# Designing a minibinder against a DUF4440 protein

A protein surface rich in charged groups poses a chemical problem. Water already solvates those groups well, so a binder must repay the cost of displacing it with well-placed salt bridges, hydrogen bonds and nonpolar packing. The site considered here, on a DUF4440 domain-containing protein from Ignavibacteria, mixed acidic, basic and hydrophobic residues across helix, strand and loop.

Target sequence: MSPNEIIIKKERTILDRWITGDTFGFIEAAADEITYFDPGLEKRCTGKKEFQNWFSSFNGTFSFPDYELIDPQVQMHGDVGVLTFNFVGFMQDGSKEYWNSTEVYKLMEGEWKLIHSHWSQTKPKR

Starting minibinder: MTRKEELEAAKKEAEKRRIAARRILDDDELNSDSDEKLSEETKQELRELKEEYRALIVELQKEIEELEQ

Predicted structure:
Amino acid sequence: MSPNEIIIKKERTILDRWITGDTFGFIEAAADEITYFDPGLEKRCTGKKEFQNWFSSFNGTFSFPDYELIDPQVQMHGDVGVLTFNFVGFMQDGSKEYWNSTEVYKLMEGEWKLIHSHWSQTKPKR
Amino acid sequence: MTRKEELEAAKKEAEKRRIAARRILDDDELNSDSDEKLSEETKQELRELKEEYRALIVELQKEIEELEQ
């Protein structure tokens, strides 16, 4: 299995947990030095402690029926992989949410760890 | 088991089955170098199954929310 396939499968495993309300997939994947951007955060989240505080505050408070990853791609540079994709969340009320994401993974002691994550919300196509 | 607990267990099982179907489809798409491609008929059956479980999850969540009212 290529590094690209490993990274994409890891992201899907994390998201499968996340949509059931389990935010610990992201927390467990995070490196100590992770940085994170989210529209709900005014400033960059820096370090695993802040990241864990943010994600744990939502744990168990939501769930979504489904999601799709659109055209996930990984740009590999040595032990770093930059994963990008478009995301569609299928909401309980039948509506959809559209997001883009950049997830930067690094191979650390035999495990791919998340060192940077950026999620931005987008508009549906006209 | 309470009715709510029954519904939550059914929802969790439906989530597992939806995820399983999607992973089979994703693995087929992601491993384009493999000679072990699924037929279009099999892929369509898996898409339909995934969508059926998505719909079931929506219905079960509605029932859970009604009990919480």

All binding outcomes here were predicted from models of the target–binder complex, and neither they nor the structures were measured.

The binder's first helix faced the target's helical residues from E5 to T20 and reached across to D66 and Y67. Its second helix met target P65, D66, E68, F90 and Q92. Each variant was built on, and compared with, the best design so far, called the parent.

## D26Y

Binder D26, in the first helix, packed against target R12 and formed a salt bridge with it. D26Y was predicted to diminish binding. The model could not place the variant reliably, but losing the negative charge opposite an arginine was a likely cost.

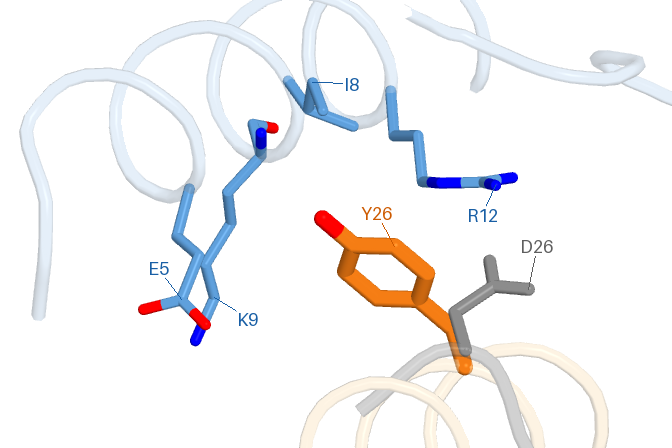
D26Y beside target E5, I8, K9 and R12, with the old side chain gray, the new one orange and target residues blue. These views use one predicted model apiece and draw its polar contacts as dashes; the description keeps to bonds found in a majority of the models.

## K50N+R54N

In the second helix, K50 formed salt bridges with target D66 and E68, while R54 paired with D66 and lay against P65 and F90. Together the changes were predicted to diminish binding, and the pose was uncertain. Short, neutral asparagines may have served this acidic strand poorly, though neither change could be blamed individually.

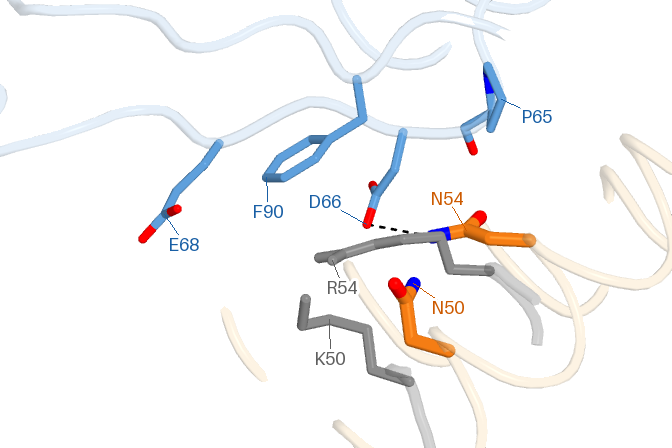
K50N+R54N with target P65, D66, E68 and F90.

## R22Y

From the first helix, R22 bridged target D16 and D66, and both packed against and hydrogen-bonded to Y67. Tyrosine here diminished predicted binding. No dependable pose emerged, but a neutral ring presumably could not replace a cation between carboxylates.

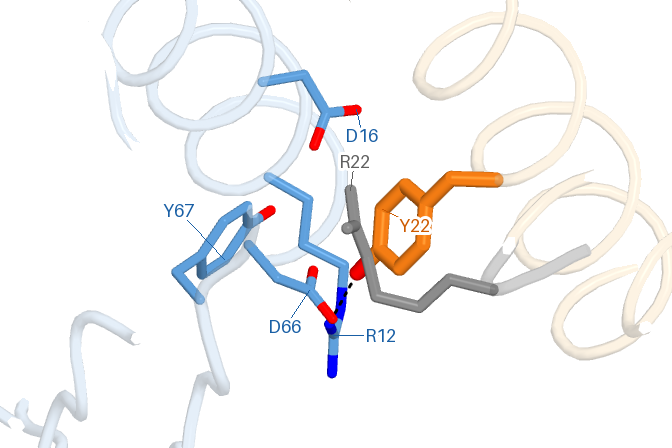
R22Y among target R12, D16, D66 and Y67.

## E15Y

Binder E15, also in the first helix, merely rested against target T20. E15Y was predicted to boost binding, and the variant became the parent. The tyrosine packed against target I19, T20, F64 and P65 and hydrogen-bonded to the backbone of I19 and F64. A ring with a polar tip probably suited this mixture of nonpolar side chains and accessible backbone.

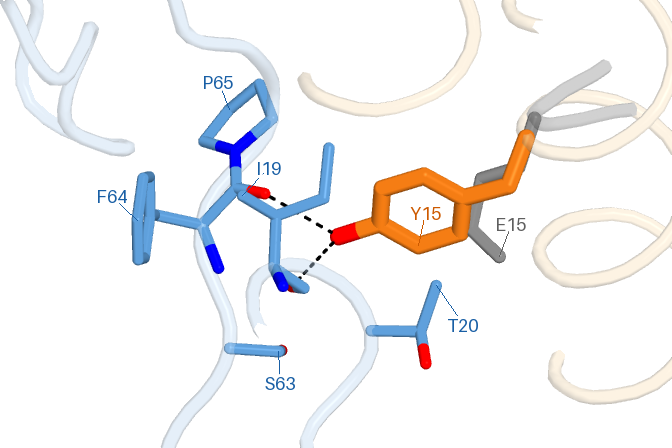
E15Y with target I19, T20, S63, F64 and P65.

## Y15W

The newly installed Y15 lay between the target's helix, at I19 and T20, and its loop, at F64 and P65. Exchanging it for tryptophan was predicted to diminish binding. W15 packed against target I19, T20 and S63 and hydrogen-bonded to the backbone of F64 and P65, but no longer packed against those loop residues. The larger ring may have fitted less closely.

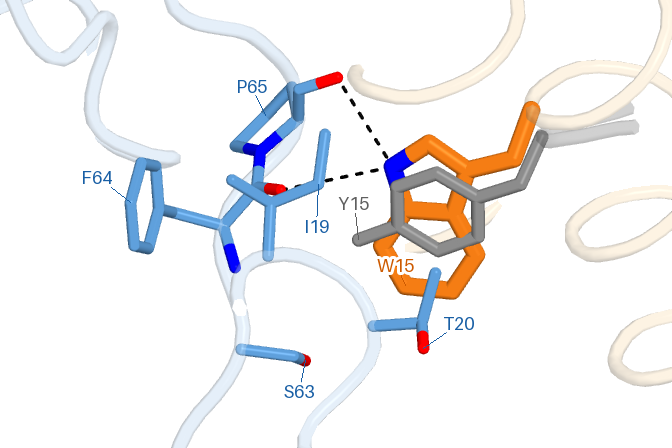
Y15W with target I19, T20, S63, F64 and P65.

## R22Y+K62Q

In this parent, R22 paired with target D16 and engaged Y67, while K62 in the second helix only grazed Q92. Predicted binding diminished sharply, with no reliable pose. The earlier R22Y result made position 22 the likelier culprit, although K62Q could have contributed.

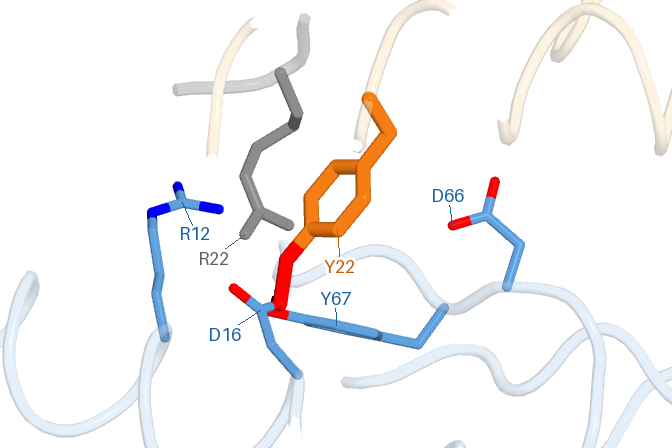
The R22Y change with target R12, D16, D66 and Y67.

## I19M+R22L

Binder I19, in the first helix, packed against target D16, the same residue that R22 held in a salt bridge. This pair of changes was predicted to diminish binding greatly. The binder's placement was unresolved. Leaving only nonpolar side chains at these positions opposite a carboxylate was a plausible cause.

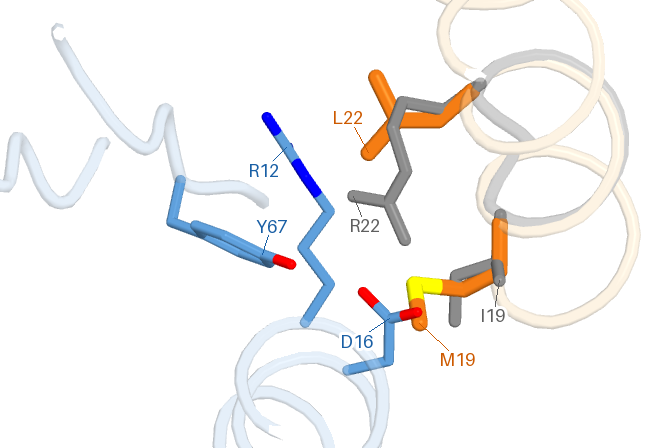
I19M+R22L, laid onto the parent's pose, near target R12, D16 and Y67.

## Y15V+R22V

Y15 contacted the target's I19, T20, F64 and P65, and R22 contacted D16 and Y67. Valine at both positions greatly diminished predicted binding, leaving no trustworthy pose. Valine is short, cannot hydrogen-bond through its side chain and favors helices only weakly, so either change could have hurt.

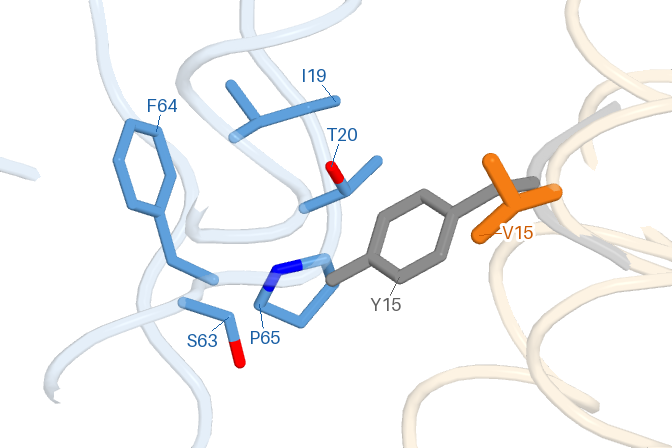
The Y15V change, laid onto the parent's pose, with target I19, T20, S63, F64 and P65.

## L30G+E65K

Binder L30, at the end of the first helix, packed against target E5, whereas E65 in the second helix had no lasting contact. The variant was predicted to diminish binding, and its pose was doubtful. Glycine removes a packing surface and tends to loosen helices, but the charge reversal at 65 might also have mattered.

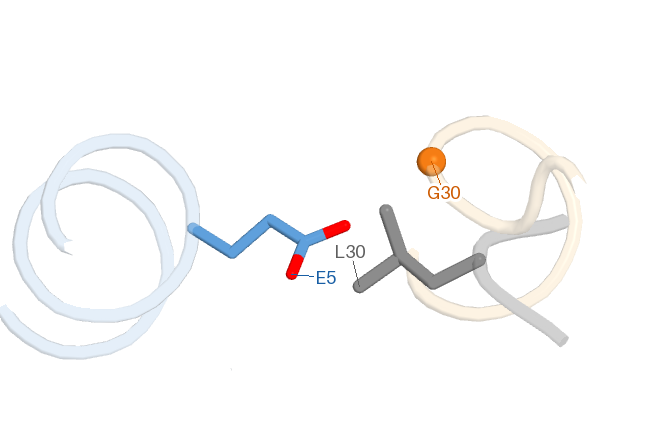
The L30G change beside target E5.

## Y15F

Binder Y15 combined ring packing with hydrogen bonds to the backbone of target I19 and F64. Y15F, which removed only the hydroxyl, was predicted to diminish binding. Although the model gave no firm pose, the comparison suggested that the hydroxyl contributed something the ring alone could not.

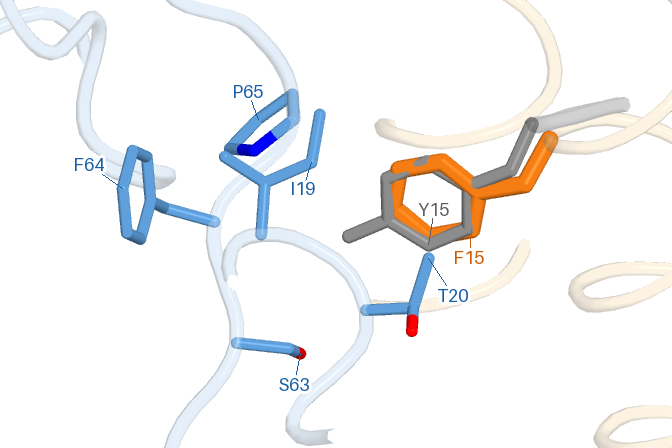
Y15F with target I19, T20, S63, F64 and P65.

## D27E+Q61V

D27 in the first helix formed a salt bridge with target K9, and Q61 in the second lay against Q92. Together these changes were predicted to diminish binding severely. Without a dependable pose, the cause stayed open: glutamate kept the charge but lengthened its reach, while valine replaced a flexible amide with a branched hydrocarbon.

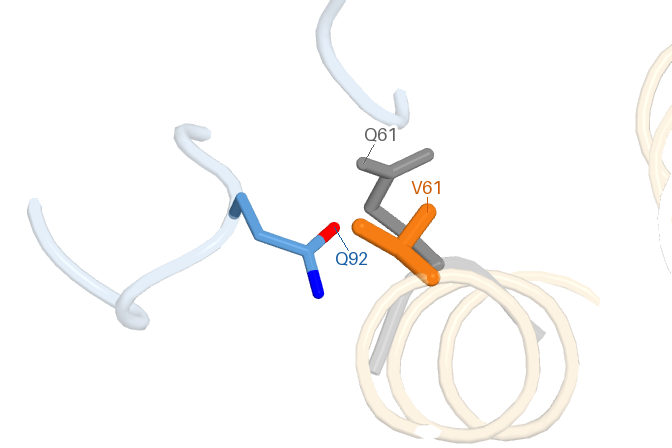
The Q61V change beside target Q92.

## R22K

R22 formed a salt bridge with target D16 and both packed against and hydrogen-bonded to Y67. Lysine left predicted binding essentially unchanged, and the parent was kept. K22 still packed against Y67 but paired with E68, and came near the like-charged target R12. A long, positive side chain apparently sufficed, even with a different acidic partner.

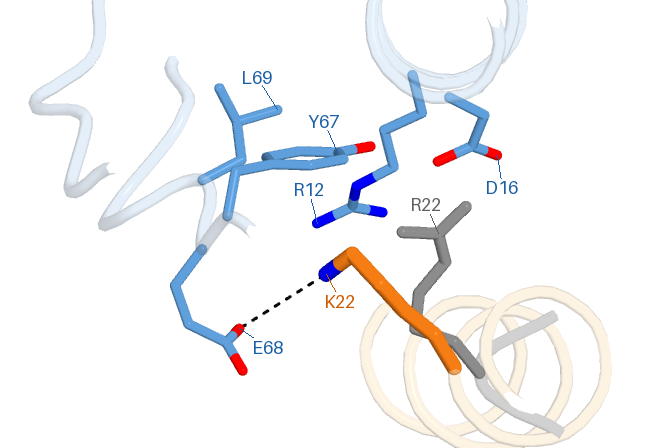
R22K with target R12, D16, Y67, E68 and L69.

## K50V

In the parent, binder K50 formed a salt bridge with target E68. K50V was predicted to boost binding greatly and was carried forward.

V50 only brushed target D66, so its own contacts did not explain the gain. Elsewhere, binder R18 gained a salt bridge with D16, packing against Y67 and a hydrogen bond to that residue's backbone. R22 lost its D16 salt bridge and Y67 hydrogen bond, and Y15 stopped packing against F64. The benefit may have come from this rearrangement.

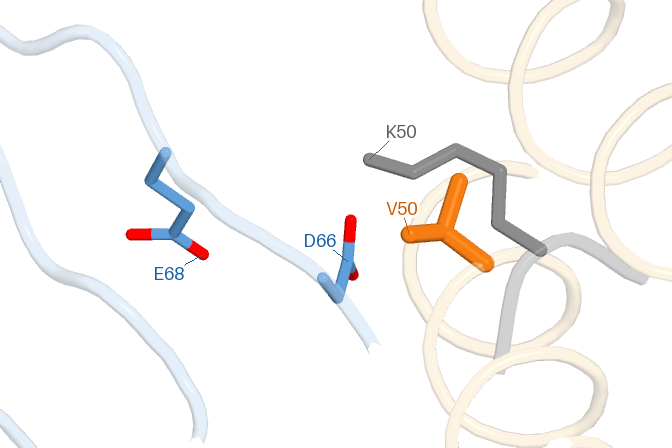
K50V beside target D66 and E68.

## I19L+L30G

Binder I19 still packed against target D16, while L30 now only skimmed E5 and K9. Predicted binding diminished steeply with these changes. L19 kept the D16 contact, G30 made no steady contact, and binder R18 lost its hold on Y67. L30G had now appeared in two weaker variants, which cast suspicion on it without isolating its effect.

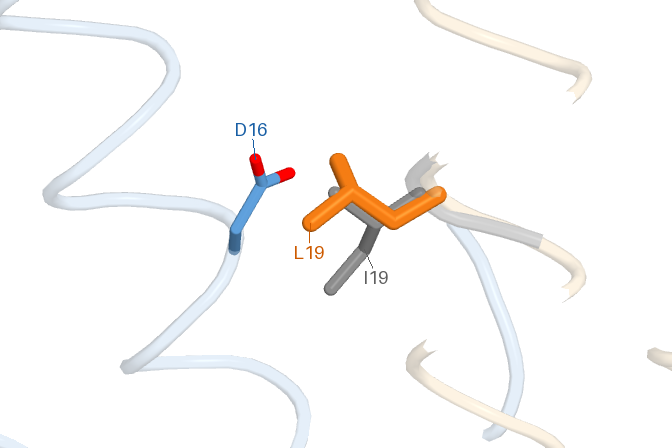
The I19L change beside target D16.

## I19R

The parent's I19 presented a hydrocarbon side chain to target D16. Arginine in its place was predicted to diminish binding. The binder adopted a different pose, in which R19 packed against and paired with target D66 and hydrogen-bonded to the P65 backbone. These favorable-looking contacts apparently did not make up for leaving the pose of the V50 parent.

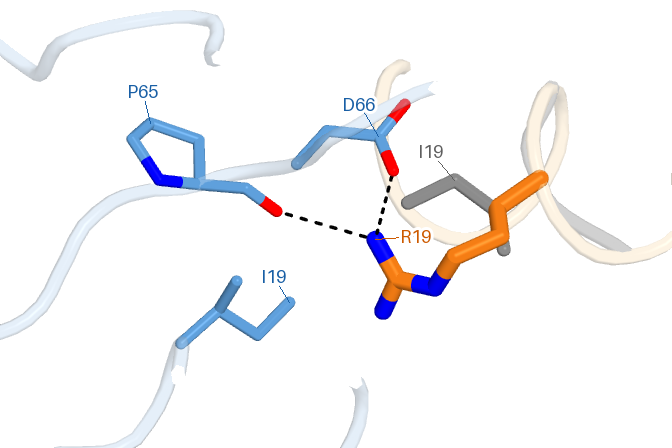
I19R with target I19, P65 and D66, the parent laid onto the new pose.

## R54Y

Binder R54 packed against target D66 and F90 and formed salt bridges with D66 and E68. R54Y was predicted to diminish binding drastically, and no credible pose was found. A ring might still have packed against F90, but it offered no charge to the acidic strand, a likely reason for the loss.

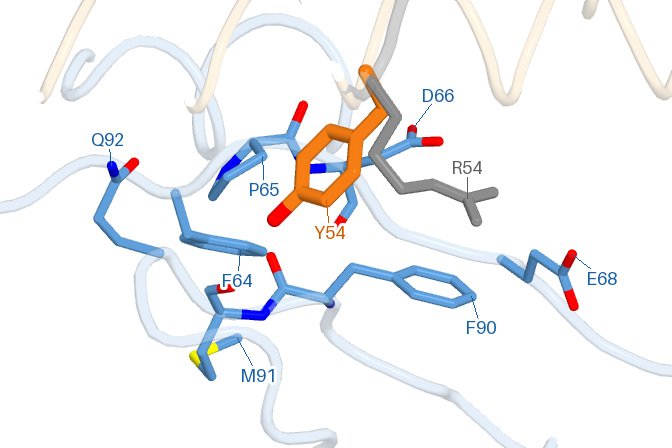
R54Y, laid onto the parent's pose, near target P65, D66, E68 and F90.

## I19R+V50K

Binder I19 lay against target D16, and V50 made only glancing contact with D66. Changing both was predicted to boost binding, and this variant became the parent.

The pose shifted. R19 packed against target I19 and D66 and hydrogen-bonded to the backbone of F64 and P65, while K50 regained its salt bridge with E68. Binder Y15 left target I19 and T20, packed against F64 again and, like binder K11, hydrogen-bonded to Q92.

Since I19R had diminished predicted binding alongside V50, its value depended on position 50. Perhaps the K50–E68 pair supported a pose that suited R19.

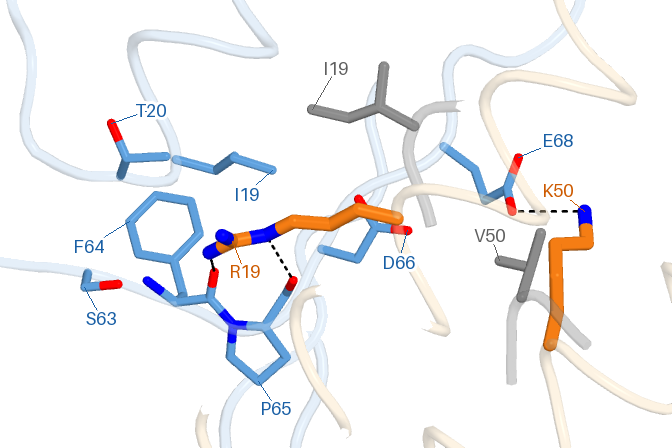
I19R+V50K with target I19, T20, S63, F64, P65, D66 and E68.

## I57K

Binder I57, in the second helix, packed against target P65 and Q92. Lysine there was predicted to diminish binding markedly. The pose was unreliable, but pressing a charge against a proline ring and a neutral amide probably cost both packing and solvation.

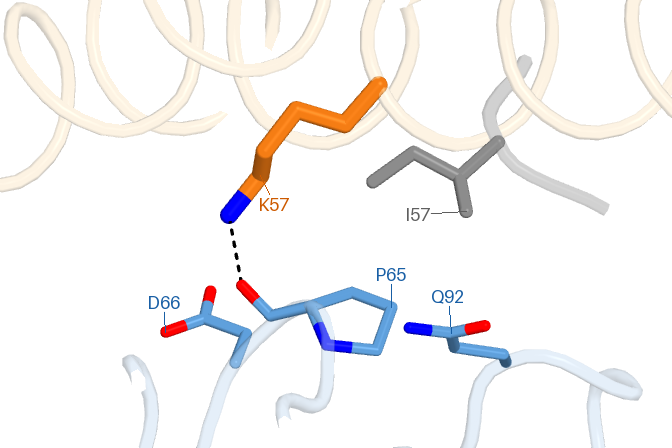
I57K with target P65, D66 and Q92.

## The final design

The best design overall was the I19R+V50K variant. Because position 50 had returned to lysine, it differed from the start only by E15Y+I19R. Its predicted binding was far stronger than the starting design's, and its interface was modeled with confidence.

Final sequence: MTRKEELEAAKKEAYKRRRAARRILDDDELNSDSDEKLSEETKQELRELKEEYRALIVELQKEIEELEQ

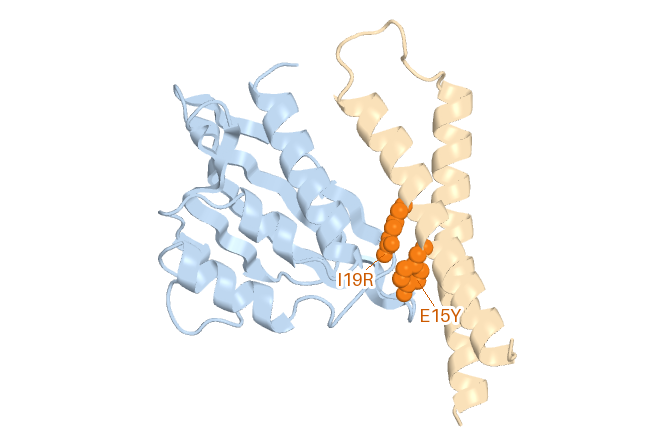
The final complex, with the target pale blue, the binder pale orange and side chains that differ from the start as orange spheres.

## What this target wants from a binder

The predictions favored long, positive side chains facing the target's acidic D16, D66 and E68. In the final model, binder R18, R22 and K50 supplied those salt bridges, and lysine was tolerated at 22 in an earlier parent. Arginine was also preferred to tyrosine at 54, where it finally packed against F90.

Along the target's F64–P65 loop, the predictions favored packing combined with hydrogen bonding. Tyrosine at binder position 15 outperformed glutamate, phenylalanine and tryptophan, and arginine at 19 reached the loop's backbone. Binder position 57 preferred nonpolar isoleucine to lysine, with V58 and Q61 extending the contact along target Q92 to G94.

The target's basic K9 and R12 were met by the acidic binder residues D27 and E29, with D26 against R12 and L30 packing on E5, I8 and K9.

The predictions argued against tyrosine at binder positions 22, 26 or 54, a positive charge at 57 and, less certainly, glycine at 30. They also favored choosing positions 19 and 50 together: valine at 50 worked with isoleucine at 19, but arginine at 19 helped only alongside lysine at 50.